# Substitutions in a nanobody against a STAS/SEC14 domain-containing protein

A helical phenylalanine, directly following another phenylalanine in a loop, marks an aromatic patch on the target, a STAS/SEC14 domain-containing protein from Pirellulaceae. The binder is a nanobody (VHH), and both chains are numbered sequentially, without an antibody scheme. All structures and binding outcomes here are computed, not measured.

Target sequence: MVKLSVQQLEHSDYLEFICSGDSVPGDWEELVEVVLQECQRTGKSAVLVDGLNVSTPMDNMTRYRVGLLVAEKFGPSYKIAALTPREHINFFWETVAHNRGAKVKTASDRDTLVTWLREAE

Starting nanobody: QVQLQESGGGLVQPGGSLRLSCAASGSSKNFDLMGWYRQPPGKQREWVATIFIEGPANYADSVKGRFAISRDNAKNTVYLQMNDLKPEDTAVYYCNAMQPGSESWGQGTQVTVSS

Here is the predicted structure of the unmutated complex.
């Protein structure tokens, strides 16, 4: 079912998930669950999802559902950063999640996101 | 059954201003998110701005400082104030509105920026 290719990397202070290819319906929602499980397994609470090589952006309904799911599963306890091609960014999932208490950030620049992940609350 | 109707498009000279409106009908409740997209000639539809029901607003880099999105929740209407318009802003502008389980698009309104 999952067509999205995902490579996991563990850094000293955050987890990274490198995504590529095309997604099919449900892939992003499944990834949210995988991210949560890996955070629980490793004790990490900061996450970078690298989507620069994803060819098809999430449609708006998927962005909305992902935003709701991220807020539900992670809340304020985790920091979730999404590295996204500039032309794919519309802030829908981030705004949905943030307004419901999640700590999230989307950008097209890796250094911006890693700096944010390392900032104290 | 929700219908979105855009208005306010037209022909304007570079440096000019336009205000787009999008009224939603067929729902007694406000949408969580409303926004504007545009499709320039020969290009894919691209995001312009989004506003959540209680704020905040977000903008594409290409329009920050020139465009302002706002909404009137009593009228179930979203607006896009476009200032300092440039030829590259020429596009069909589409209104978008979202709730859980529902997404609606308007028919589009043409904005042309030309001498």
């Amino acid at each position: 079912m999952v067509k999205l290719s995902v490579q996991q990397l563990e850094h000293s202070d955050y987890l990274e998930f490198i995504c590529s290819g095309d997604s099919v319906p449900g892939d992003w929602e499944e990834l949210v669950e995988v991210v949560l499980q890996e955070c629980q397994r490793t004790g990490k609470s900061a996450v970078l999802v690298d989507g620069l090589n994803v060819s098809t952006p999430m449609d708006n309904m998927t962005r909305y559902r992902v935003g709701l799911l991220v807020a539900e599963k992670f809340g304020p306890s985790y920091k979730i950063a999404a590295l996204t091609p500039r032309e794919h960014i519309n802030f829908f999932w981030e705004t949905v999640a943030h307004n419901r208490g999640a700590k999230v950030k989307t950008a097209s620049d890796r250094d911006t996101l890693v700096t944010w992940l390392r900032e104290a609350e | 059954q929700v219908q979105l109707q855009e208005s306010g498009g037209g022909l304007v000279q570079p440096g000019g201003s336009l205000r787009l409106s999008c009224a939603a009908s067929g729902s007694s409740k406000n949408f969580d998110l409303m926004g504007w997209y545009r499709q320039p000639p020969g290009k894919q539809r691209e995001w312009v701005a989004t506003i959540f029901i209680e704020g905040p607003a977000n903008y594409a880099d290409s329009v920050k400082g020139r465009f302002a999105i706002s909404r009137d929740n009593a009228k179930n209407t979203v607006y896009l104030q476009m200032n300092d318009l440039k030829p590259e802003d020429t596009a069909v502008y589409y209104c978008n509105a979202m709730q859980p389980g529902s997404e609606s698009w308007g028919q589009g309104t043409q904005v042309t920026v030309s001498s």

Every substitution is made in the nanobody, and each variant is compared with the parent sequence, meaning the best design so far. The starting design has no reliably modelled position on the target, so its contacts are unknown.

## Asp32→Gly and Asn96→Ile

Q: Is predicted binding enhanced by Asp32→Gly in CDR1 together with Asn96→Ile in CDR3?

A: No, diminished. The variant also lacks a reliable pose, so no contact accounts for the decline.

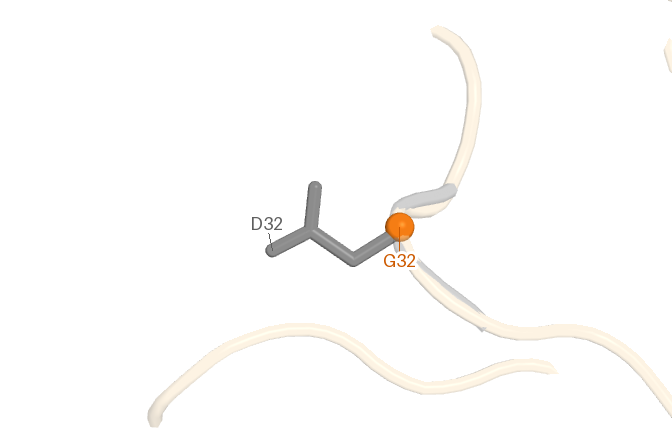
Asp32→Gly, with the old binder overlaid on the new pose, shows the old side chain in gray and the new in orange, while target residues, blue elsewhere, are too distant to draw. Each close-up shows one of several predicted models, with close polar atoms joined by dashes; some don't hold up in repeat predictions, and the text doesn't count them.

## Glu103→Phe

Q: Gain, loss or no change from Glu103→Phe in CDR3?

A: A predicted loss. An aromatic ring replaces a negative charge, and the binder's placement stays uncertain.

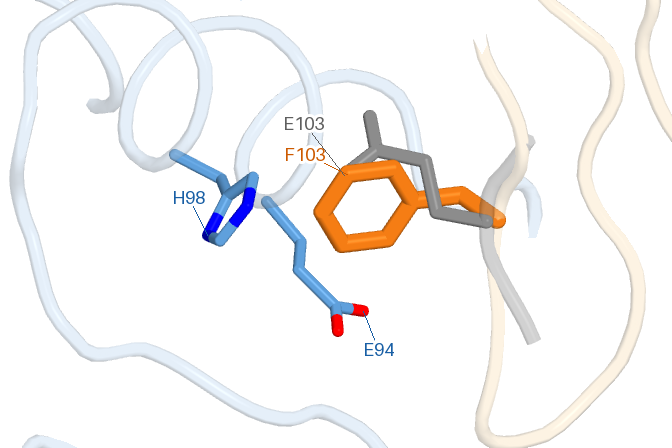
Glu103→Phe is shown with target Glu94 and His98, the old binder overlaid on the new pose.

## Gly101→Ala and Ser102→Thr

Q: Would a variant with Gly101→Ala and Ser102→Thr in CDR3 be preferred over the parent sequence?

A: No; neither is predicted to bind better. Each substitution adds just a methyl group, and no dependable pose emerges.

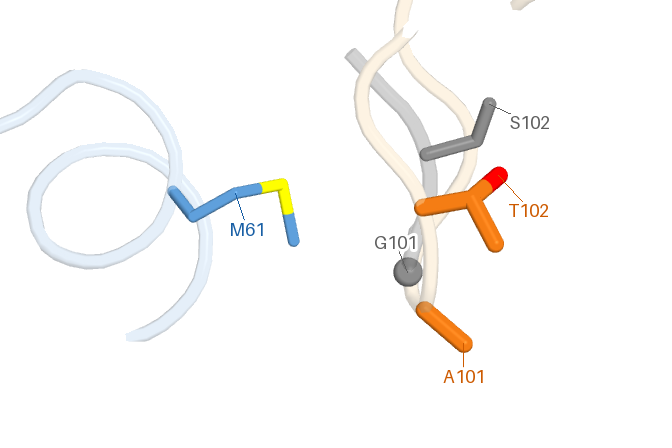
Gly101→Ala and Ser102→Thr appear with target Met61.

## Pro100→Tyr

Q: Would the nanobody bind better or worse after Pro100→Tyr in CDR3?

A: Worse, by prediction. Losing proline may loosen the loop, though there is no trustworthy pose to check this against.

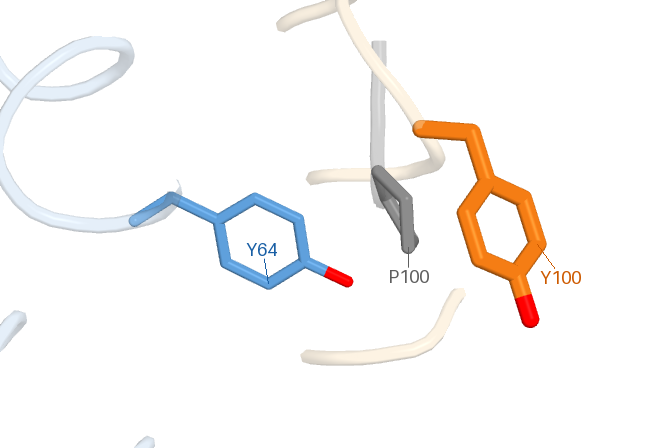
Pro100→Tyr appears with target Tyr64.

## Met98→Glu and Gln99→Met

Q: Would Met98→Glu and Gln99→Met in CDR3 hurt how the nanobody sticks?

A: Yes, the pair is predicted to hurt. The complex remains unresolved, and the two effects cannot be separated.

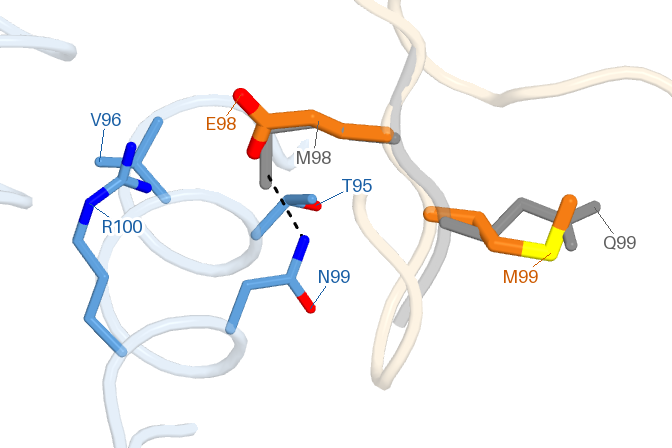
Met98→Glu and Gln99→Met are shown with target Thr95, Val96, Asn99 and Arg100, the old binder overlaid on the new pose.

## Glu103→Trp

Q: Is binding enhanced by Glu103→Trp in CDR3?

A: No, it is computed to be diminished, again without a settled pose. Both aromatic replacements remove the negative charge, which may be their shared cost.

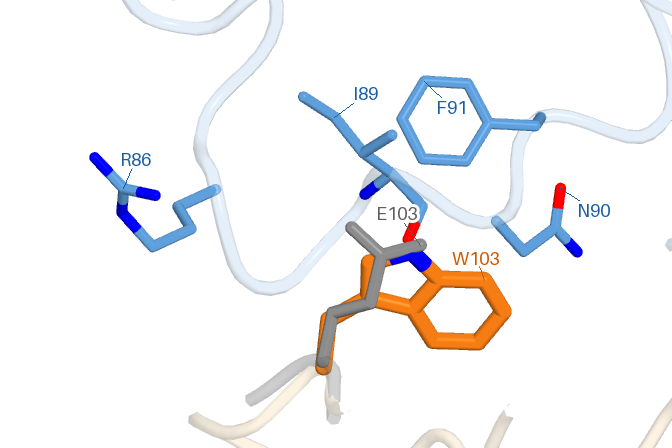
Glu103→Trp is shown with target Arg86, Ile89, Asn90 and Phe91, the old binder overlaid on the new pose.

## Thr50→Phe

Q: Gain, loss or no change from Thr50→Phe in CDR2?

A: No change is predicted. The larger side chain leaves the docking uncertain, and the starting design remains the parent sequence.

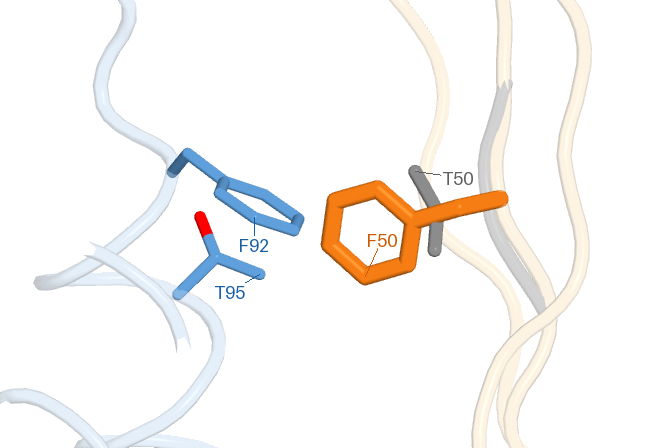
Thr50→Phe is shown with target Phe92 and Thr95, the old binder overlaid on the new pose.

## Leu33→Pro and Gln99→Asn

Q: Would a variant with Leu33→Pro in CDR1 and Gln99→Asn in CDR3 be preferred for engaging the target?

A: Yes, it is predicted to bind far better, and it becomes the parent sequence. A credible pose appears, with Pro33 against target Phe92 and binder Asn99 grazing target Met61 and Tyr64. Proline stiffens a loop and fits well against aromatic rings, which could explain the gain, but this variant isolates neither substitution.

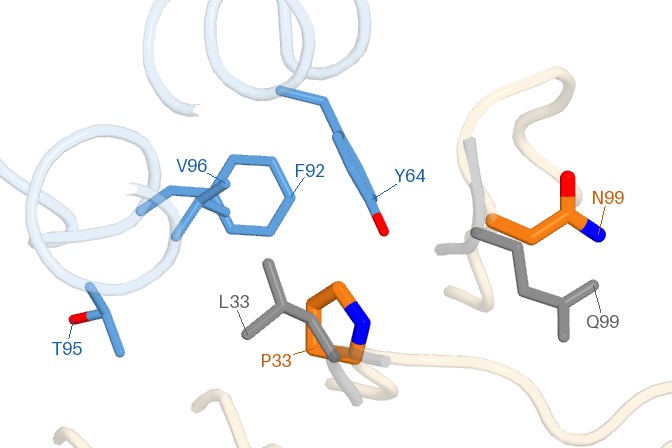
Leu33→Pro and Gln99→Asn appear with target Tyr64, Phe92, Thr95 and Val96.

## Pro33→Leu and Ser102→Thr

Q: Binder Pro33 rests on target Phe92, and binder Ser102 brushes target Met61. Would binding be better or worse after Pro33→Leu and Ser102→Thr?

A: Worse, the prediction suggests, and the pose becomes unreliable again. Binder Asn99 is still present, so it is not enough to hold this variant in place. Losing proline is a plausible cause, although Thr102 may contribute.

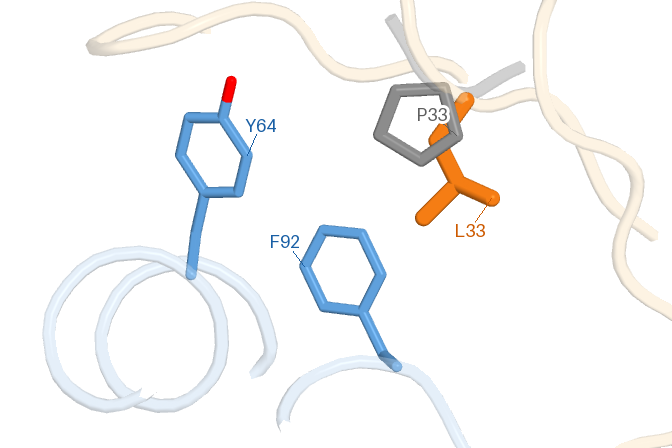
Pro33→Leu appears with target Tyr64 and Phe92.

## Gly101→Tyr

Q: Binder Gly101 only skims target Met61. Would Gly101→Tyr hurt binding?

A: No, it is actually predicted to help, and it is carried forward. Tyr101 makes the same faint contact, while binder Phe52 loses its packing against target Phe92. The contacts do not explain the gain.

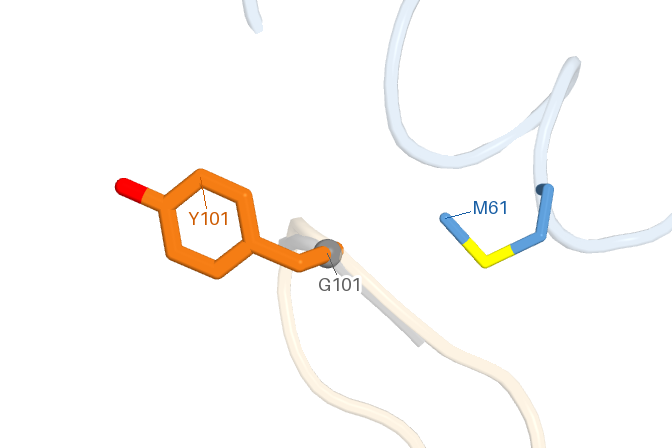
Gly101→Tyr appears with target Met61.

## Asn58→Ile

Q: Binder Asn58, in CDR2, lies against target Phe91 and hydrogen-bonds to target Thr95. Is binding enhanced by Asn58→Ile?

A: Yes, enhanced in the model, and the substitution joins the parent sequence. Ile58 packs against both Phe91 and Phe92 of the target. Covering two aromatic rings with a nonpolar side chain seems to outweigh losing the hydrogen bond to Thr95 and another between binder Glu103 and target Asn60.

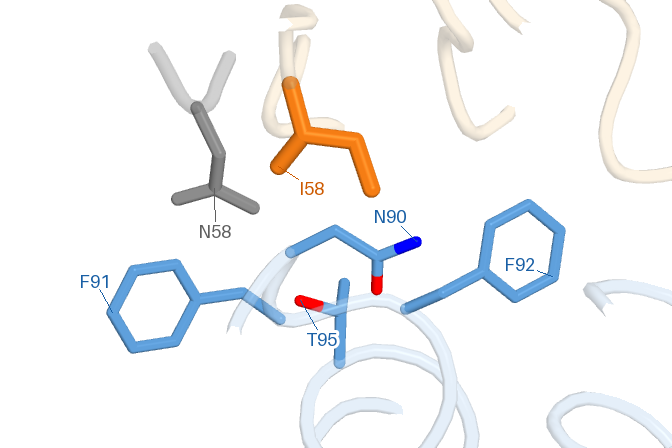
Asn58→Ile appears with target Asn90, Phe91, Phe92 and Thr95.

## Pro56→Thr

Q: Binder Pro56, in CDR2, sits against target Thr95. Gain, loss or no change from Pro56→Thr?

A: No change is expected, so proline stays. Thr56 keeps the contact. Binder Asp32 gains a salt bridge to target Arg100, binder Phe52 returns to target Phe92, and the hydrogen bond to target Asn99 passes from the binder's Gly55 backbone to its Glu54. These shifts bring no evident net benefit.

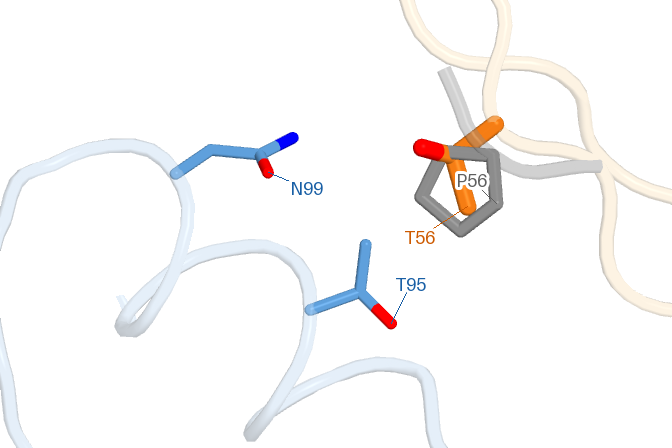
Pro56→Thr appears with target Thr95 and Asn99.

## Glu103→Lys

Q: Binder Glu103 packs against target Met61. Would the Glu103→Lys variant be preferred?

A: No, the parent sequence is predicted to bind better. Lys103 hardly reaches Met61, although the backbone of binder Pro100 gains a hydrogen bond to target Arg65. Reversing the charge may be unfavorable near a helix that carries this arginine.

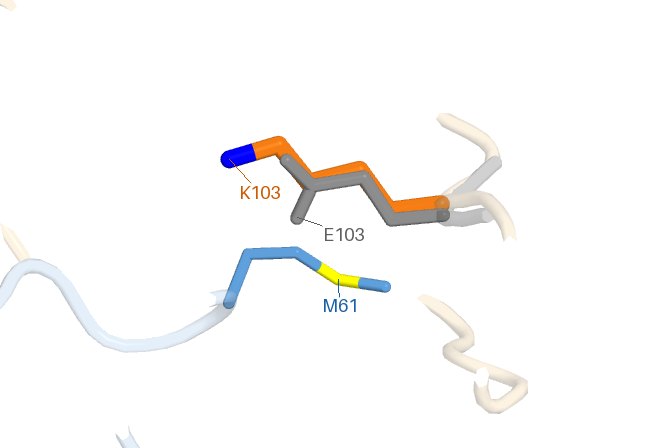
Glu103→Lys appears with target Met61.

## Glu103→Arg

Q: Starting again from Glu103 against target Met61, would binding be better or worse after Glu103→Arg?

A: Far worse, by prediction. Arg103 preserves the Met61 contact, but binder Met98 comes away from target Asn60. Touching Met61 is apparently insufficient, and all four replacements at this position are consistent with a preference for negative charge.

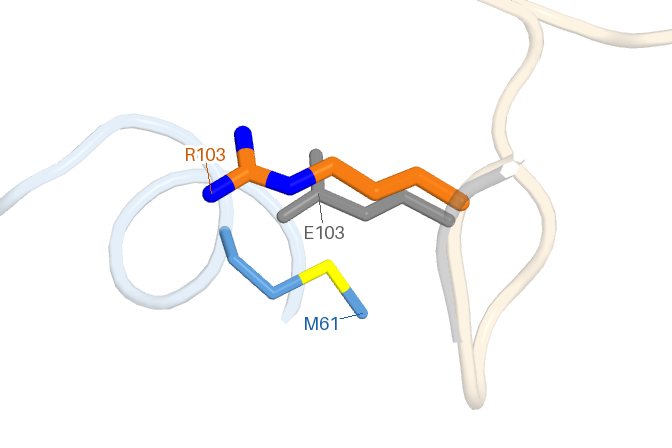
Glu103→Arg appears with target Met61.

## Asn99→Lys

Q: Binder Asn99 makes glancing contact with target Met61 and Tyr64. Would Asn99→Lys hurt?

A: No, it is predicted to have no real effect and is not kept. Lys99 touches the same residues just as lightly, and binder Tyr101 gains packing against target Arg65. Such marginal contact probably explains the tolerance.

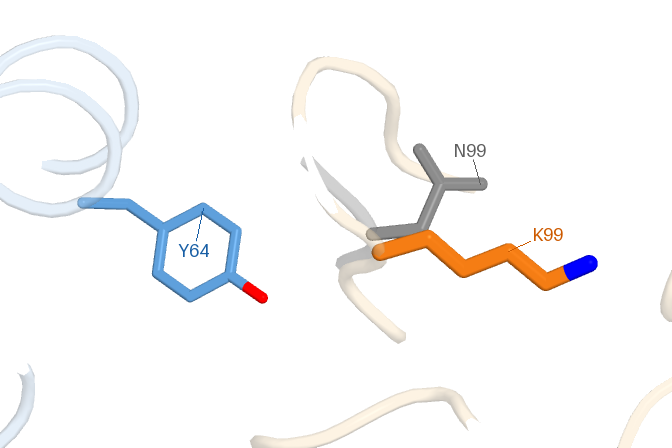
Asn99→Lys appears with target Tyr64.

## Thr50→Val and Ser102→Ile

Q: Binder Thr50 lies against target Phe92, and binder Ser102 grazes target Met61. Is binding enhanced by Thr50→Val with Ser102→Ile?

A: No, predicted binding is greatly diminished. Both new residues keep those contacts, but binder Ile58 leaves target Phe92 and picks up target Thr95. Binder Asp61 gains a salt bridge to target Arg86, and binder Glu103 a hydrogen bond to target Asn60. Poorer coverage of Phe92 may outweigh these additions, though neither substitution can be singled out.

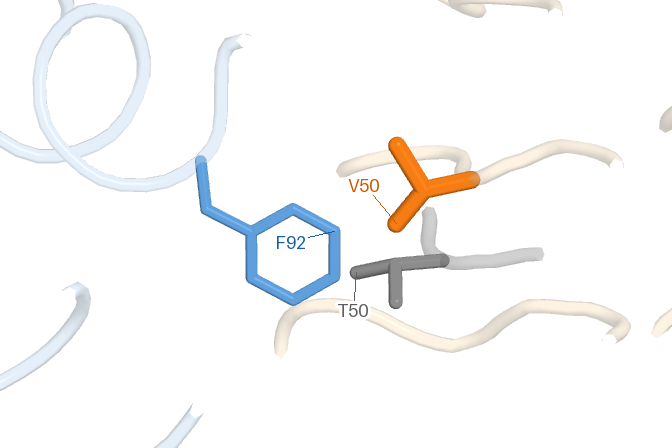
Thr50→Val appears with target Phe92.

## Phe52→Gly and Pro100→Val

Q: Binder Phe52 covers target Thr95 and Val96, and binder Pro100 meets target Leu68. Gain, loss or no change from Phe52→Gly with Pro100→Val?

A: A large predicted loss, with no reliable pose left. Glycine removes a broad nonpolar surface and valine removes proline's backbone restraint, so either or both could be responsible.

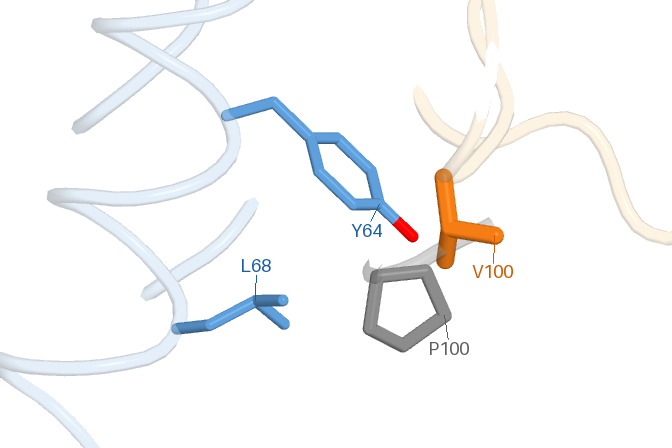
Pro100→Val appears with target Tyr64 and Leu68.

## Phe52→Leu and Asn99→Gln

Q: With binder Phe52 on target Thr95 and Val96, and binder Asn99 skimming target Met61 and Tyr64, would Phe52→Leu plus Asn99→Gln be preferred?

A: No; neither design is predicted to bind better, and the parent sequence stands. Leu52 covers the same residues plus target Asn99, while Gln99 stays marginal. Binder Asp32, Gly55 and Pro56 lose contacts as binder Glu54, Ile58 and Asp61 gain others. Leucine appears to supply enough nonpolar bulk. Tolerance of the original glutamine also points to Pro33 as the main source of the earlier large gain.

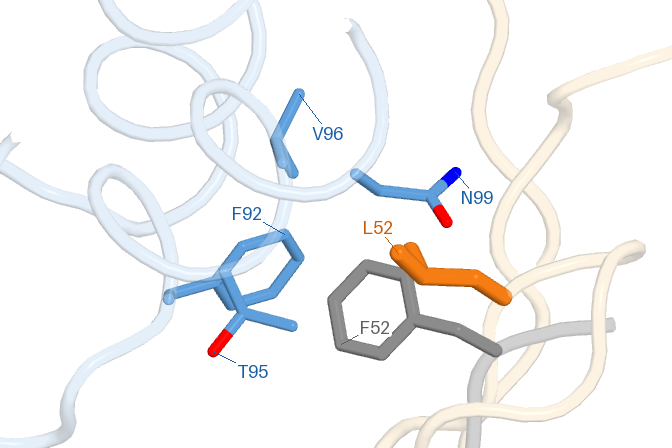
Phe52→Leu appears with target Phe92, Thr95, Val96 and Asn99.

## Pro100→Trp

Q: Binder Pro100 rests against target Leu68. Would binding be better or worse after Pro100→Trp?

A: Neither, it is predicted to be similar, and proline is retained. Trp100 gives up the Leu68 packing and forms a backbone hydrogen bond to target Tyr64, perhaps an even trade. Proline therefore seems dispensable in this parent sequence, although tyrosine lowered predicted binding in the starting design.

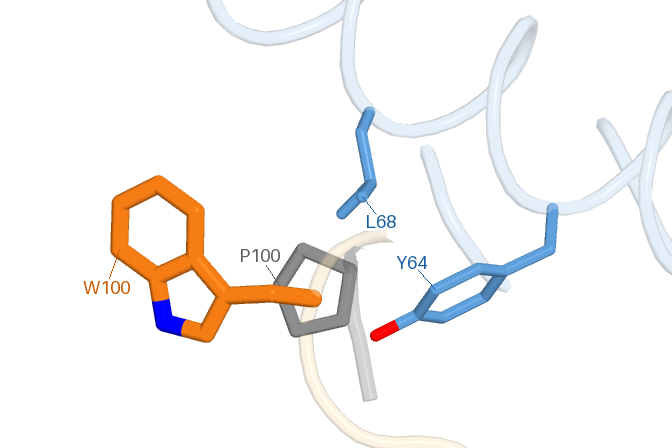
Pro100→Trp appears with target Tyr64 and Leu68.

## What this target wants from a binder

The best design carries Leu33→Pro, Asn58→Ile, Gln99→Asn and Gly101→Tyr. It has a confidently modelled interface and is predicted to bind far better than the start.

Final nanobody: QVQLQESGGGLVQPGGSLRLSCAASGSSKNFDPMGWYRQPPGKQREWVATIFIEGPAIYADSVKGRFAISRDNAKNTVYLQMNDLKPEDTAVYYCNAMNPYSESWGQGTQVTVSS

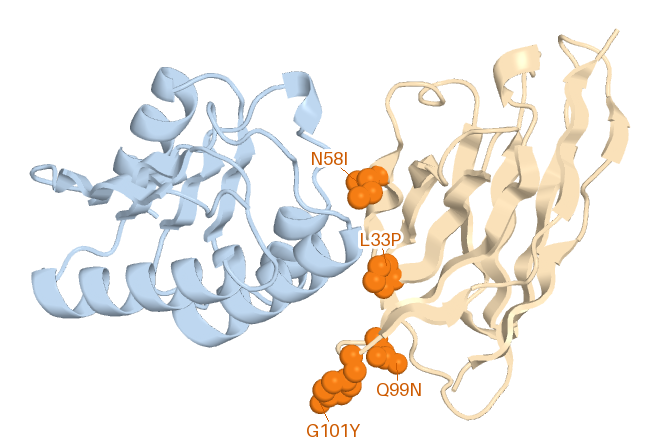
The final complex shows the target in pale blue and the binder in pale orange, with side chains that differ from the start as orange spheres.

The predictions favor close packing around target Phe92, provided by binder Pro33, Thr50, Ile58 and Met98. Pro33 also meets target Tyr64, Ile58 covers target Phe91, and Met98 extends across target Asn60, Met61 and Tyr64. A substantial nonpolar side chain at binder position 52, phenylalanine or leucine, suits target Thr95 and Val96.

Around this core, binder Tyr37 hydrogen-bonds to target Asn60 and binder Trp47 rests against target Asn90. The backbones of binder Asp32 and Gly55 hydrogen-bond to target Tyr64 and Asn99, respectively. The predictions also favor glutamate at binder position 103 and, for unclear reasons, tyrosine at 101, while 56, 99 and 100 allow some variation.

They disfavor positive or aromatic residues at binder position 103, as well as the pairs Pro33→Leu with Ser102→Thr, Thr50→Val with Ser102→Ile, and Phe52→Gly with Pro100→Val. Extra salt bridges and hydrogen bonds are no guarantee of better predicted binding, particularly when packing against target Phe92 is lost.